Designing a minibinder against a bacterial OB-fold protein

A tryptophan set in a loop marks this site on the target, a bacterial OB-fold nucleic acid binding domain-containing protein. Beside it lies a short helix bearing asparagine, isoleucine and arginine. A 65-residue minibinder meets this surface with two helices.

Target sequence: MSTKSLSVFTAITGAVLFTMTLPATAHHSIALQFDMTKTVSIEGTITGLEWRNPHAWLTVEAPNEAGEMELWQVEFGSANSLIRRGWRPDDLPVGTGIEVHGLPARDGSRTIDGEEVILSNGKTLLDGSAPGDR

Starting binder: QNPNPYSEEDEREVEAMEQQVGERYNAARDNATSPEEKKQAMDIYLARMDKVLAIDRELKARRAQ

Computed backbone of the complex, before any changes:
């Protein structure tokens, strides 16, 4: 009756195997262009959507602390991968209020590797390459 | 036991179909000359992706059996 600790180890091992399916090449590519030790968040309005392979892009206009409007570019995975995650282009029309969380560009440009998008209707869209998913 | 001989080949075929659907969409969108043609390119892309993903789900469900 004293084997409960062995059962716990088995369950933990099973959960770790599920996370092994994340693509390793996505991690390498992200680390070269984006600072994986930091996070950036913006809140603004969608001004453009490029629904493409191998990457989809959002353009978001957001105010800085001085109230000046800044244009941000947000990179996601491929259009195909986003469809698999439940994204649809019609979720992201121009003019939609949006909050974006992701990784800042290493070169200091206003470019984000998008990890999470929260739409003004409360819908959350995830790109599964986010560091928090690791 | 008899492993499904098509499991790896099926996955490669699904990936190839998905890639081809995406490439055809990029080309159709880039060649579109009107908002109506761009919408048609998107609608076709989404319908094709739905079919590819349905095939993928069926294949994955068979492997889980």
């Amino acid at each position: 009756m004293s084997t409960k600790s062995l059962s716990v180890f088995t369950a933990i091992t099973g959960a770790v195997l599920f996370t092994m399916t994340l693509p390793a090449t996505a991690h390498h590519s992200i680390a070269l262009q984006f600072d994986m030790t930091k996070t950036v968040s913006i809140e603004g309005t969608i001004t453009g959507l490029e629904w493409r392979n191998p990457h989809a892009w959002l353009t978001v206009e957001a105010p800085n602390e001085a109230g000046e409007m800044e244009l941000w570019q947000v990179e996601f995975g491929s259009a195909n991968s986003l469809i698999r995650r439940g994204w649809r282009p019609d979720d992201l029309p121009v003019g939609t209020g949006i909050e974006v969380h992701g990784l800042p560009a290493r070169d200091g440009s206003r470019t984000i590797d998008g990890e999470e998008v929260i739409l003004s209707n409360g819908k959350t869209l995830l790109d599964g390459s986010a560091p928090g998913d690791r | 036991q008899n492993p499904n001989p098509y499991s790896e080949e099926d996955e490669r075929e699904v990936e190839a179909m998905e890639q081809q659907v995406g490439e055809r969409y990029n080309a159709a969108r880039d060649n579109a000359t009107s908002p109506e043609e761009k919408k048609q390119a998107m609608d076709i892309y989404l319908a094709r992706m739905d079919k590819v993903l349905a095939i993928d789900r069926e294949l994955k469900a068979r492997r889980a059996q």

All structures and binding outcomes here are computed predictions, not laboratory measurements. Each candidate mutates the reference, meaning the best binder so far, and is compared with it.

1. Binder Y25, in helix 1, rests against target W51 and hydrogen-bonds to its backbone. If Y25W is the only change, does binding stay the same? Prediction: No, it increases, and this candidate becomes the reference. Tryptophan keeps both contacts, and its larger ring may fit better. Elsewhere, binder G22 and L46 gain contacts with target N53 and P89, while binder R29 and Y45 lose bonds to target E50 and A79.

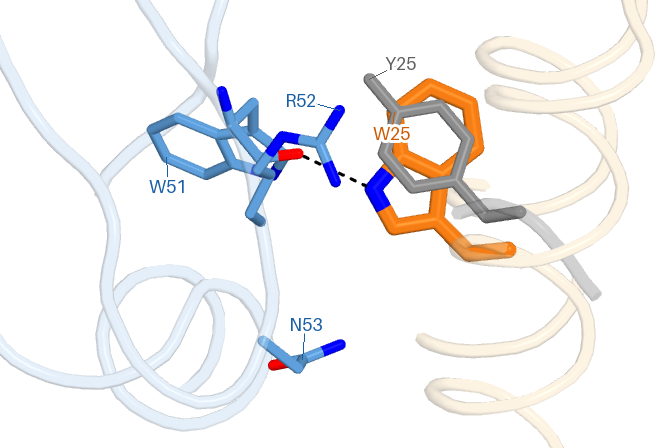
Y25W beside target W51, R52 and N53, with the old side chain gray, the new one orange and target residues blue. Only one of the repeated predictions is pictured each time, with dashes for its possible hydrogen bonds; the description keeps to bonds found in a majority of the models.

2. Binder Q20, in helix 1, has no lasting contact with the target. Is Q20R a gain, a loss or neutral for binding? Prediction: A gain, and the mutation is carried forward. Arginine finds no steady partner either, so the contacts do not explain the result.

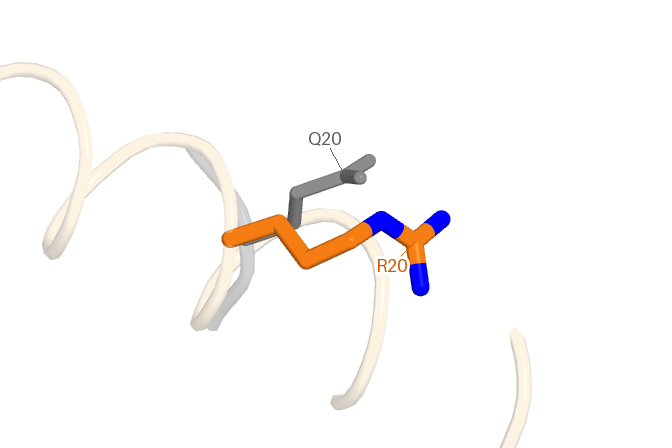
Q20R, with no target residue near enough to draw.

3. Binder L53, in helix 2, lies against target R84. Before ordering L53E, should you expect better or worse binding? Prediction: Worse. Glutamate still touches that arginine but forms no salt bridge, suggesting that nonpolar packing matters more here than opposite charge.

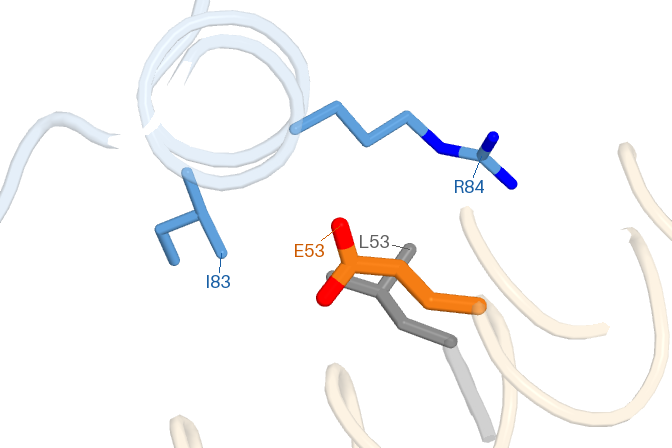
L53E with target I83 and R84.

4. Binder Y45, in helix 2, nestles among target W51, A79 and I83 and hydrogen-bonds to the backbone and side chain of target N80. How does Y45I affect recognition? Prediction: It suffers greatly. The binder cannot be placed reliably, perhaps because isoleucine offers neither a broad ring nor a hydrogen-bonding group.

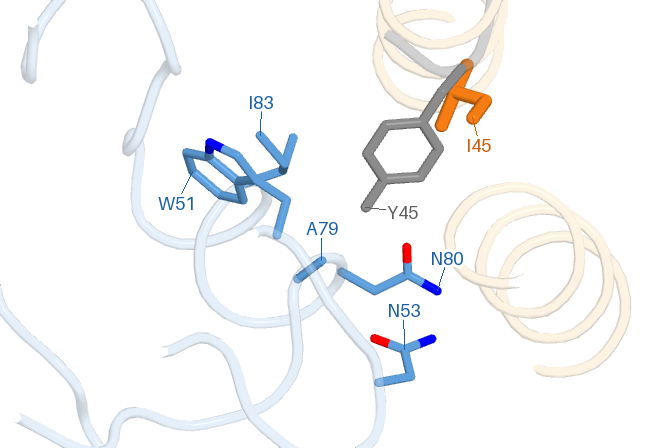
Y45I with target W51, N53, A79, N80 and I83.

5. Y45S replaces the same ring, which spans target W51 and I83. Does binding hold steady? Prediction: No, it falls sharply. No dependable arrangement emerges. Serine keeps a hydroxyl but is probably too short to fill the space or reach target N80.

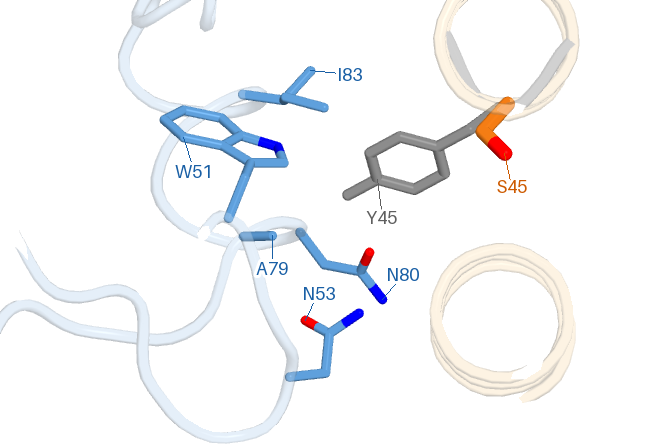
Y45S laid onto the reference pose, with target W51, N53, A79, N80 and I83.

6. Binder E18, in helix 1, touches target N80 and R84, making a backbone hydrogen bond to the first and a salt bridge to the second. Is E18P a gain, a loss or neutral? Prediction: A large loss. Only the backbone bond survives, and binder D56 also loses its bridge to target R84. Lost charge pairing is a likely cause, and proline may strain the helix too.

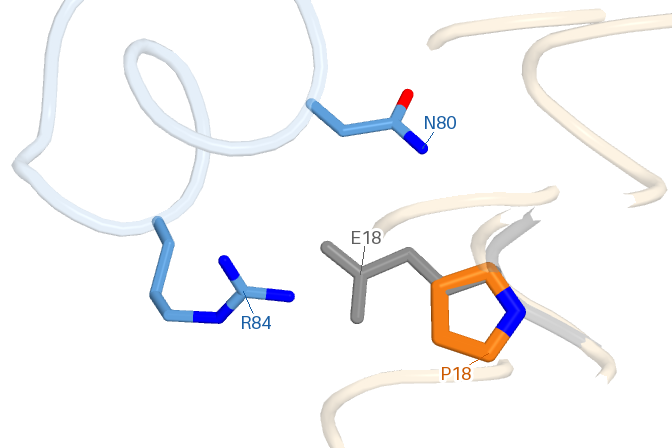
E18P with target N80 and R84.

7. Binder D30, in helix 1, grazes target R52, while binder L53 and D56, in helix 2, meet target R84 through packing and a salt bridge. Does D30K+L53V+D56E bind better or worse? Prediction: Far worse. Lysine has no steady contact and valine only brushes target R84, although glutamate pairs with target R84 and R134. Reduced packing or a positive charge near target R52 could be responsible, but the effects cannot be separated.

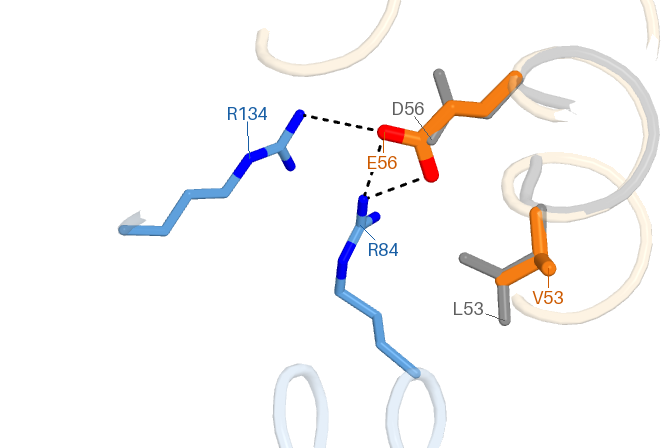
D56E and L53V with target R84 and R134, the old binder laid onto the new pose.

8. E18R replaces the binder glutamate that pairs with target R84. What happens to recognition? Prediction: It suffers badly. The binder's placement becomes uncertain, plausibly because attraction to that arginine turns into repulsion.

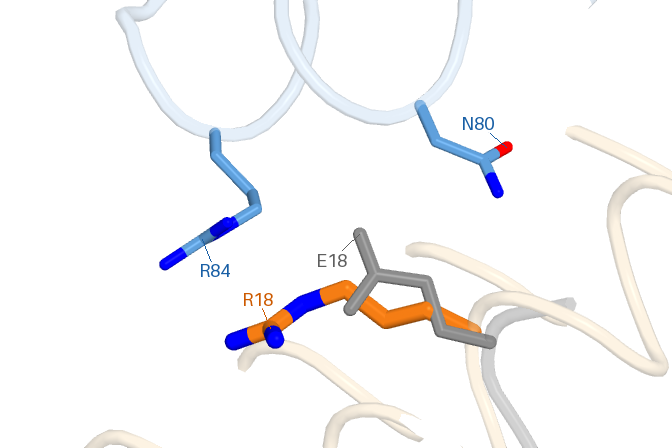
E18R with target N80 and R84.

9. L53F puts an aromatic ring where leucine leans on target R84. With this change alone, is binding the same? Prediction: No, it decreases. Phenylalanine touches target I83 as well as R84, but binder E18 stops packing against that arginine. The extra bulk may disturb the neighboring fit.

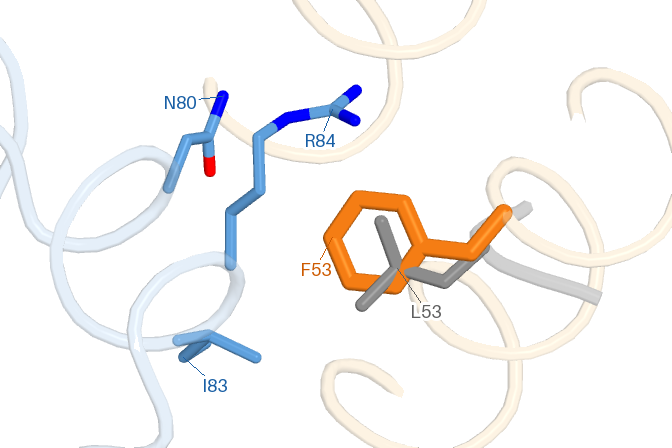
L53F with target N80, I83 and R84.

10. E18V puts a small, branched side chain where glutamate meets target N80 and R84. Gain, loss or neutral? Prediction: A large loss. Valine keeps the contacts with target N80 but none with R84. Binder E15 forms a salt bridge to that arginine instead, apparently an inadequate substitute.

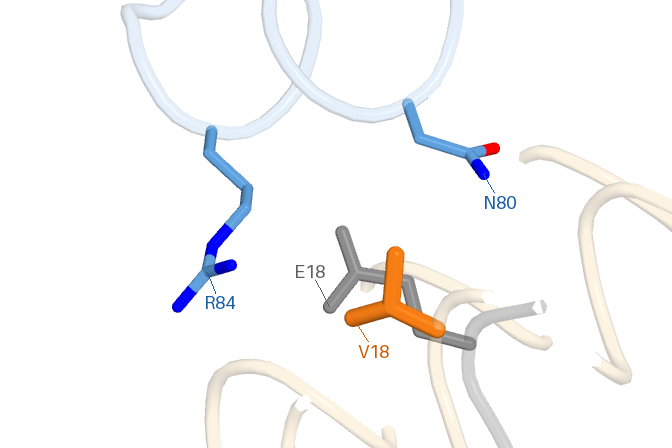
E18V with target N80 and R84.

11. Binder V14, in helix 1, only skims target R84. If you order V14K, should you expect better or worse binding? Prediction: Neither, it is about the same, and the reference stands. Lysine makes no steady contact, and binder E18 loses its packing against target R84 but keeps the salt bridge. Position 14 seems peripheral.

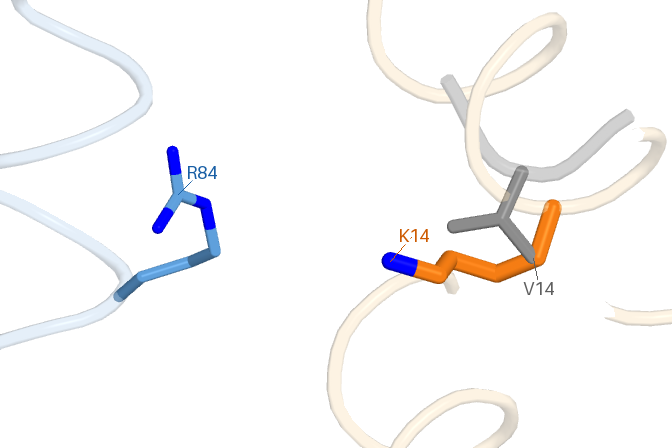
V14K with target R84.

12. Y45H substitutes a smaller, polar ring for the tyrosine contacting target W51, A79, N80 and I83. How does recognition respond? Prediction: It suffers severely. No trustworthy bound arrangement appears, suggesting that a ring here also needs sufficient size and reach.

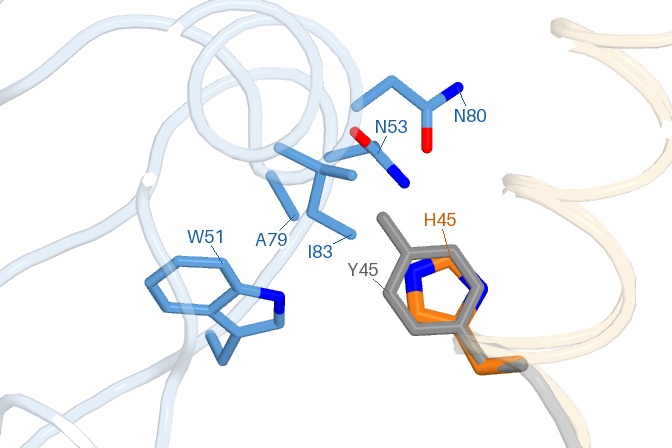
Y45H laid onto the reference pose, with target W51, N53, A79, N80 and I83.

13. Y45W puts a larger ring where tyrosine sits among target W51, A79 and I83. Does binding remain the same? Prediction: No, it increases, giving a new reference. Tryptophan retains that packing and the hydrogen bond to the target N80 side chain, though not to its backbone. Binder E18 and G22 each lose a contact too, so the broader ring may compensate through better fit.

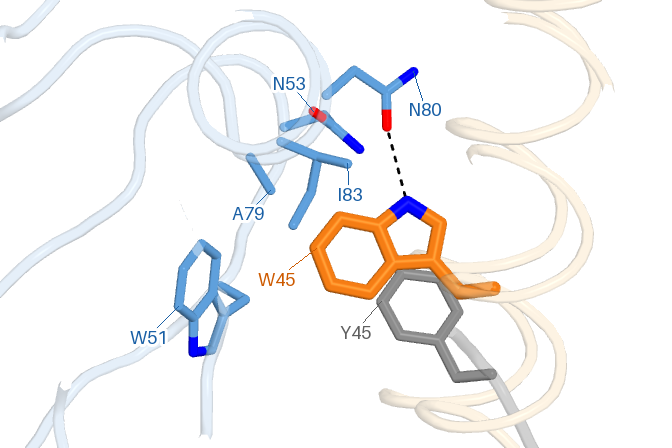
Y45W with target W51, N53, A79, N80 and I83.

14. Binder M49, in helix 2, lies across target N80 and I83. Does M49R count as gain, loss or neutral? Prediction: A large loss. The binder has no reliable placement. Arginine probably brings too much bulk and charge to a snug spot near target R88.

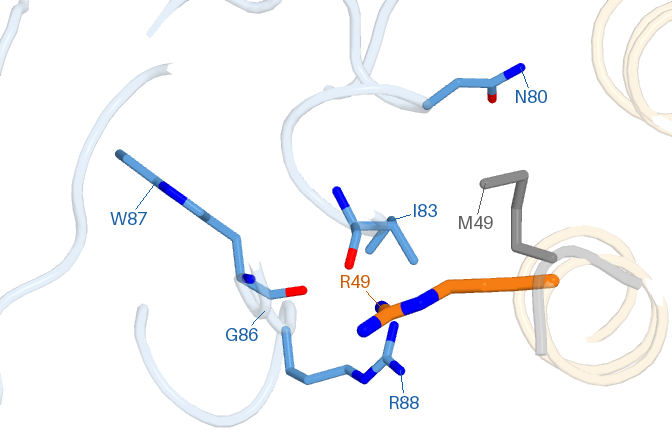
M49R laid onto the reference pose, with target N80, I83, G86, W87 and R88.

15. Binder R29, in helix 1, presses against the like-charged target R52. In helix 2, binder K51 has no steady contact and D56 pairs with target R84. Does R29S+K51E+D56E bind better or worse? Prediction: Better, and all three mutations enter the reference. Binder S29 and E51 make no lasting contact, while E56 keeps the salt bridge. Binder E18 packs against target R84 again, and binder K60 is no longer close to that arginine. Reduced repulsion is plausible, but no single mutation can take the credit.

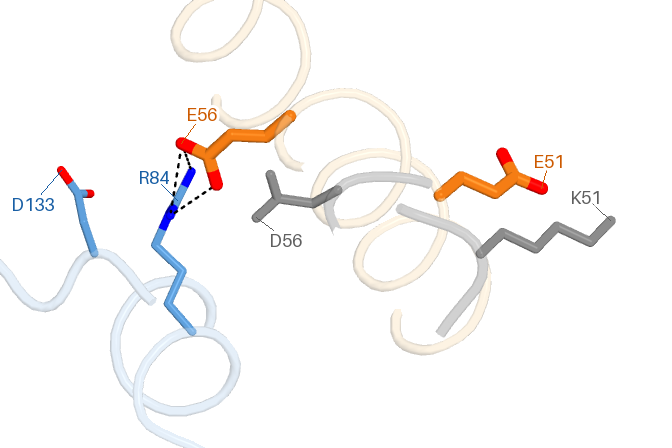
D56E and K51E with target R84 and D133.

16. M49S shortens the binder side chain covering target N80 and I83. What is the effect on recognition? Prediction: It suffers. Serine scarcely reaches either residue, the binder shifts, and its E18 stops packing against target R84. Methionine's nonpolar length probably helps seat the helix.

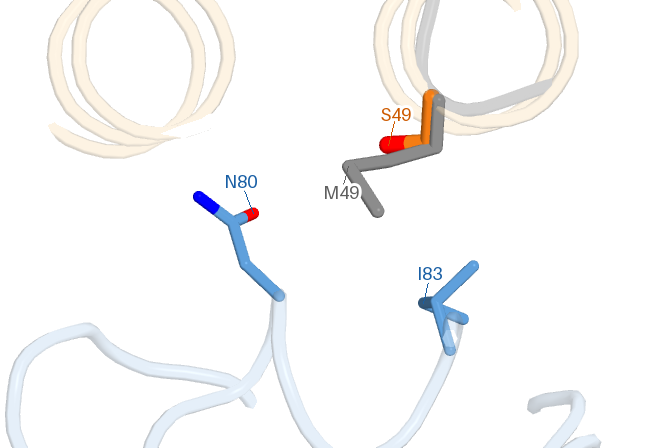
M49S with target N80 and I83, the old binder laid onto the new pose.

17. Binder W45 touches target W51, A79 and I83 and hydrogen-bonds to target N80. If W45Y is the only difference, does binding stay the same? Prediction: Yes, roughly, and the reference keeps tryptophan. Tyrosine regains the bond to the target N80 backbone but loses packing against target W51, possibly an even trade. Tryptophan's earlier advantage may depend on the surrounding sequence.

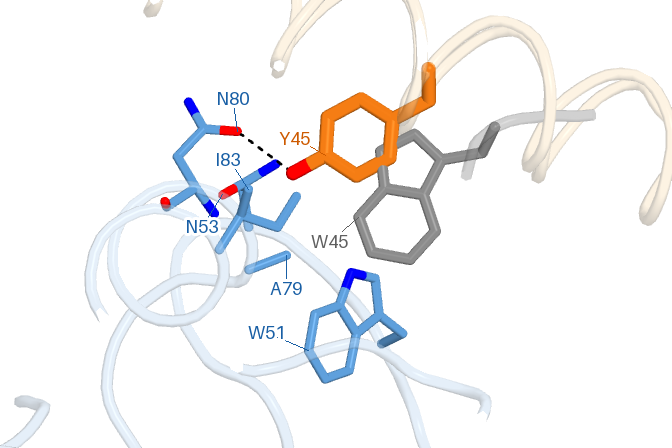
W45Y with target W51, N53, A79, N80 and I83.

The best design overall is candidate 15, which carries Q20R+Y25W+R29S+Y45W+K51E+D56E. It is predicted to bind far better than the start, with a confidently modelled interface.

Final binder: QNPNPYSEEDEREVEAMEQRVGERWNAASDNATSPEEKKQAMDIWLARMDEVLAIERELKARRAQ

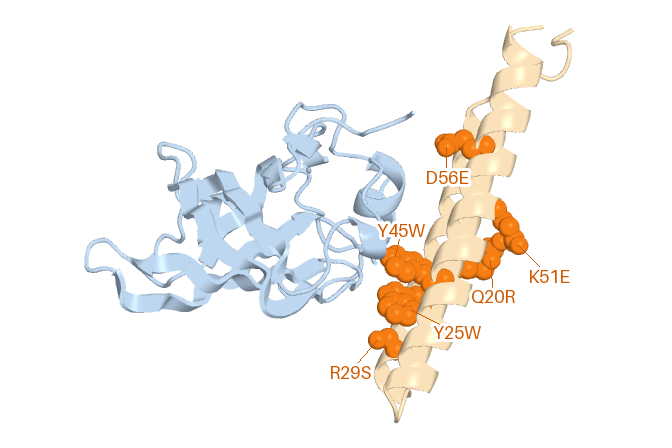
The final complex, with the target pale blue, the binder pale orange and side chains that differ from the start as orange spheres.

The predictions favor large aromatic side chains around target W51: tryptophan at binder position 25, and tryptophan or tyrosine at 45, where the side chain also hydrogen-bonds to target N80. They favor nonpolar packing from binder M49 and L53 along the target helix. Binder M42 and L46 extend that packing to target P89, and binder N26 bonds to the target N53 backbone, though these three go untested.

Acidic side chains face the target's arginines. Binder E18 has the clearest support and shares target R84 with binder E56. Binder D30 and D50 pair with target R52 and R88, but neither is tested alone. The predictions argue against losing the glutamate at binder position 18, shrinking the ring at 45, putting a tiny or positive residue at 49, or adding charge or bulk at 53. More tentatively, they favor keeping positive charge away from target R52.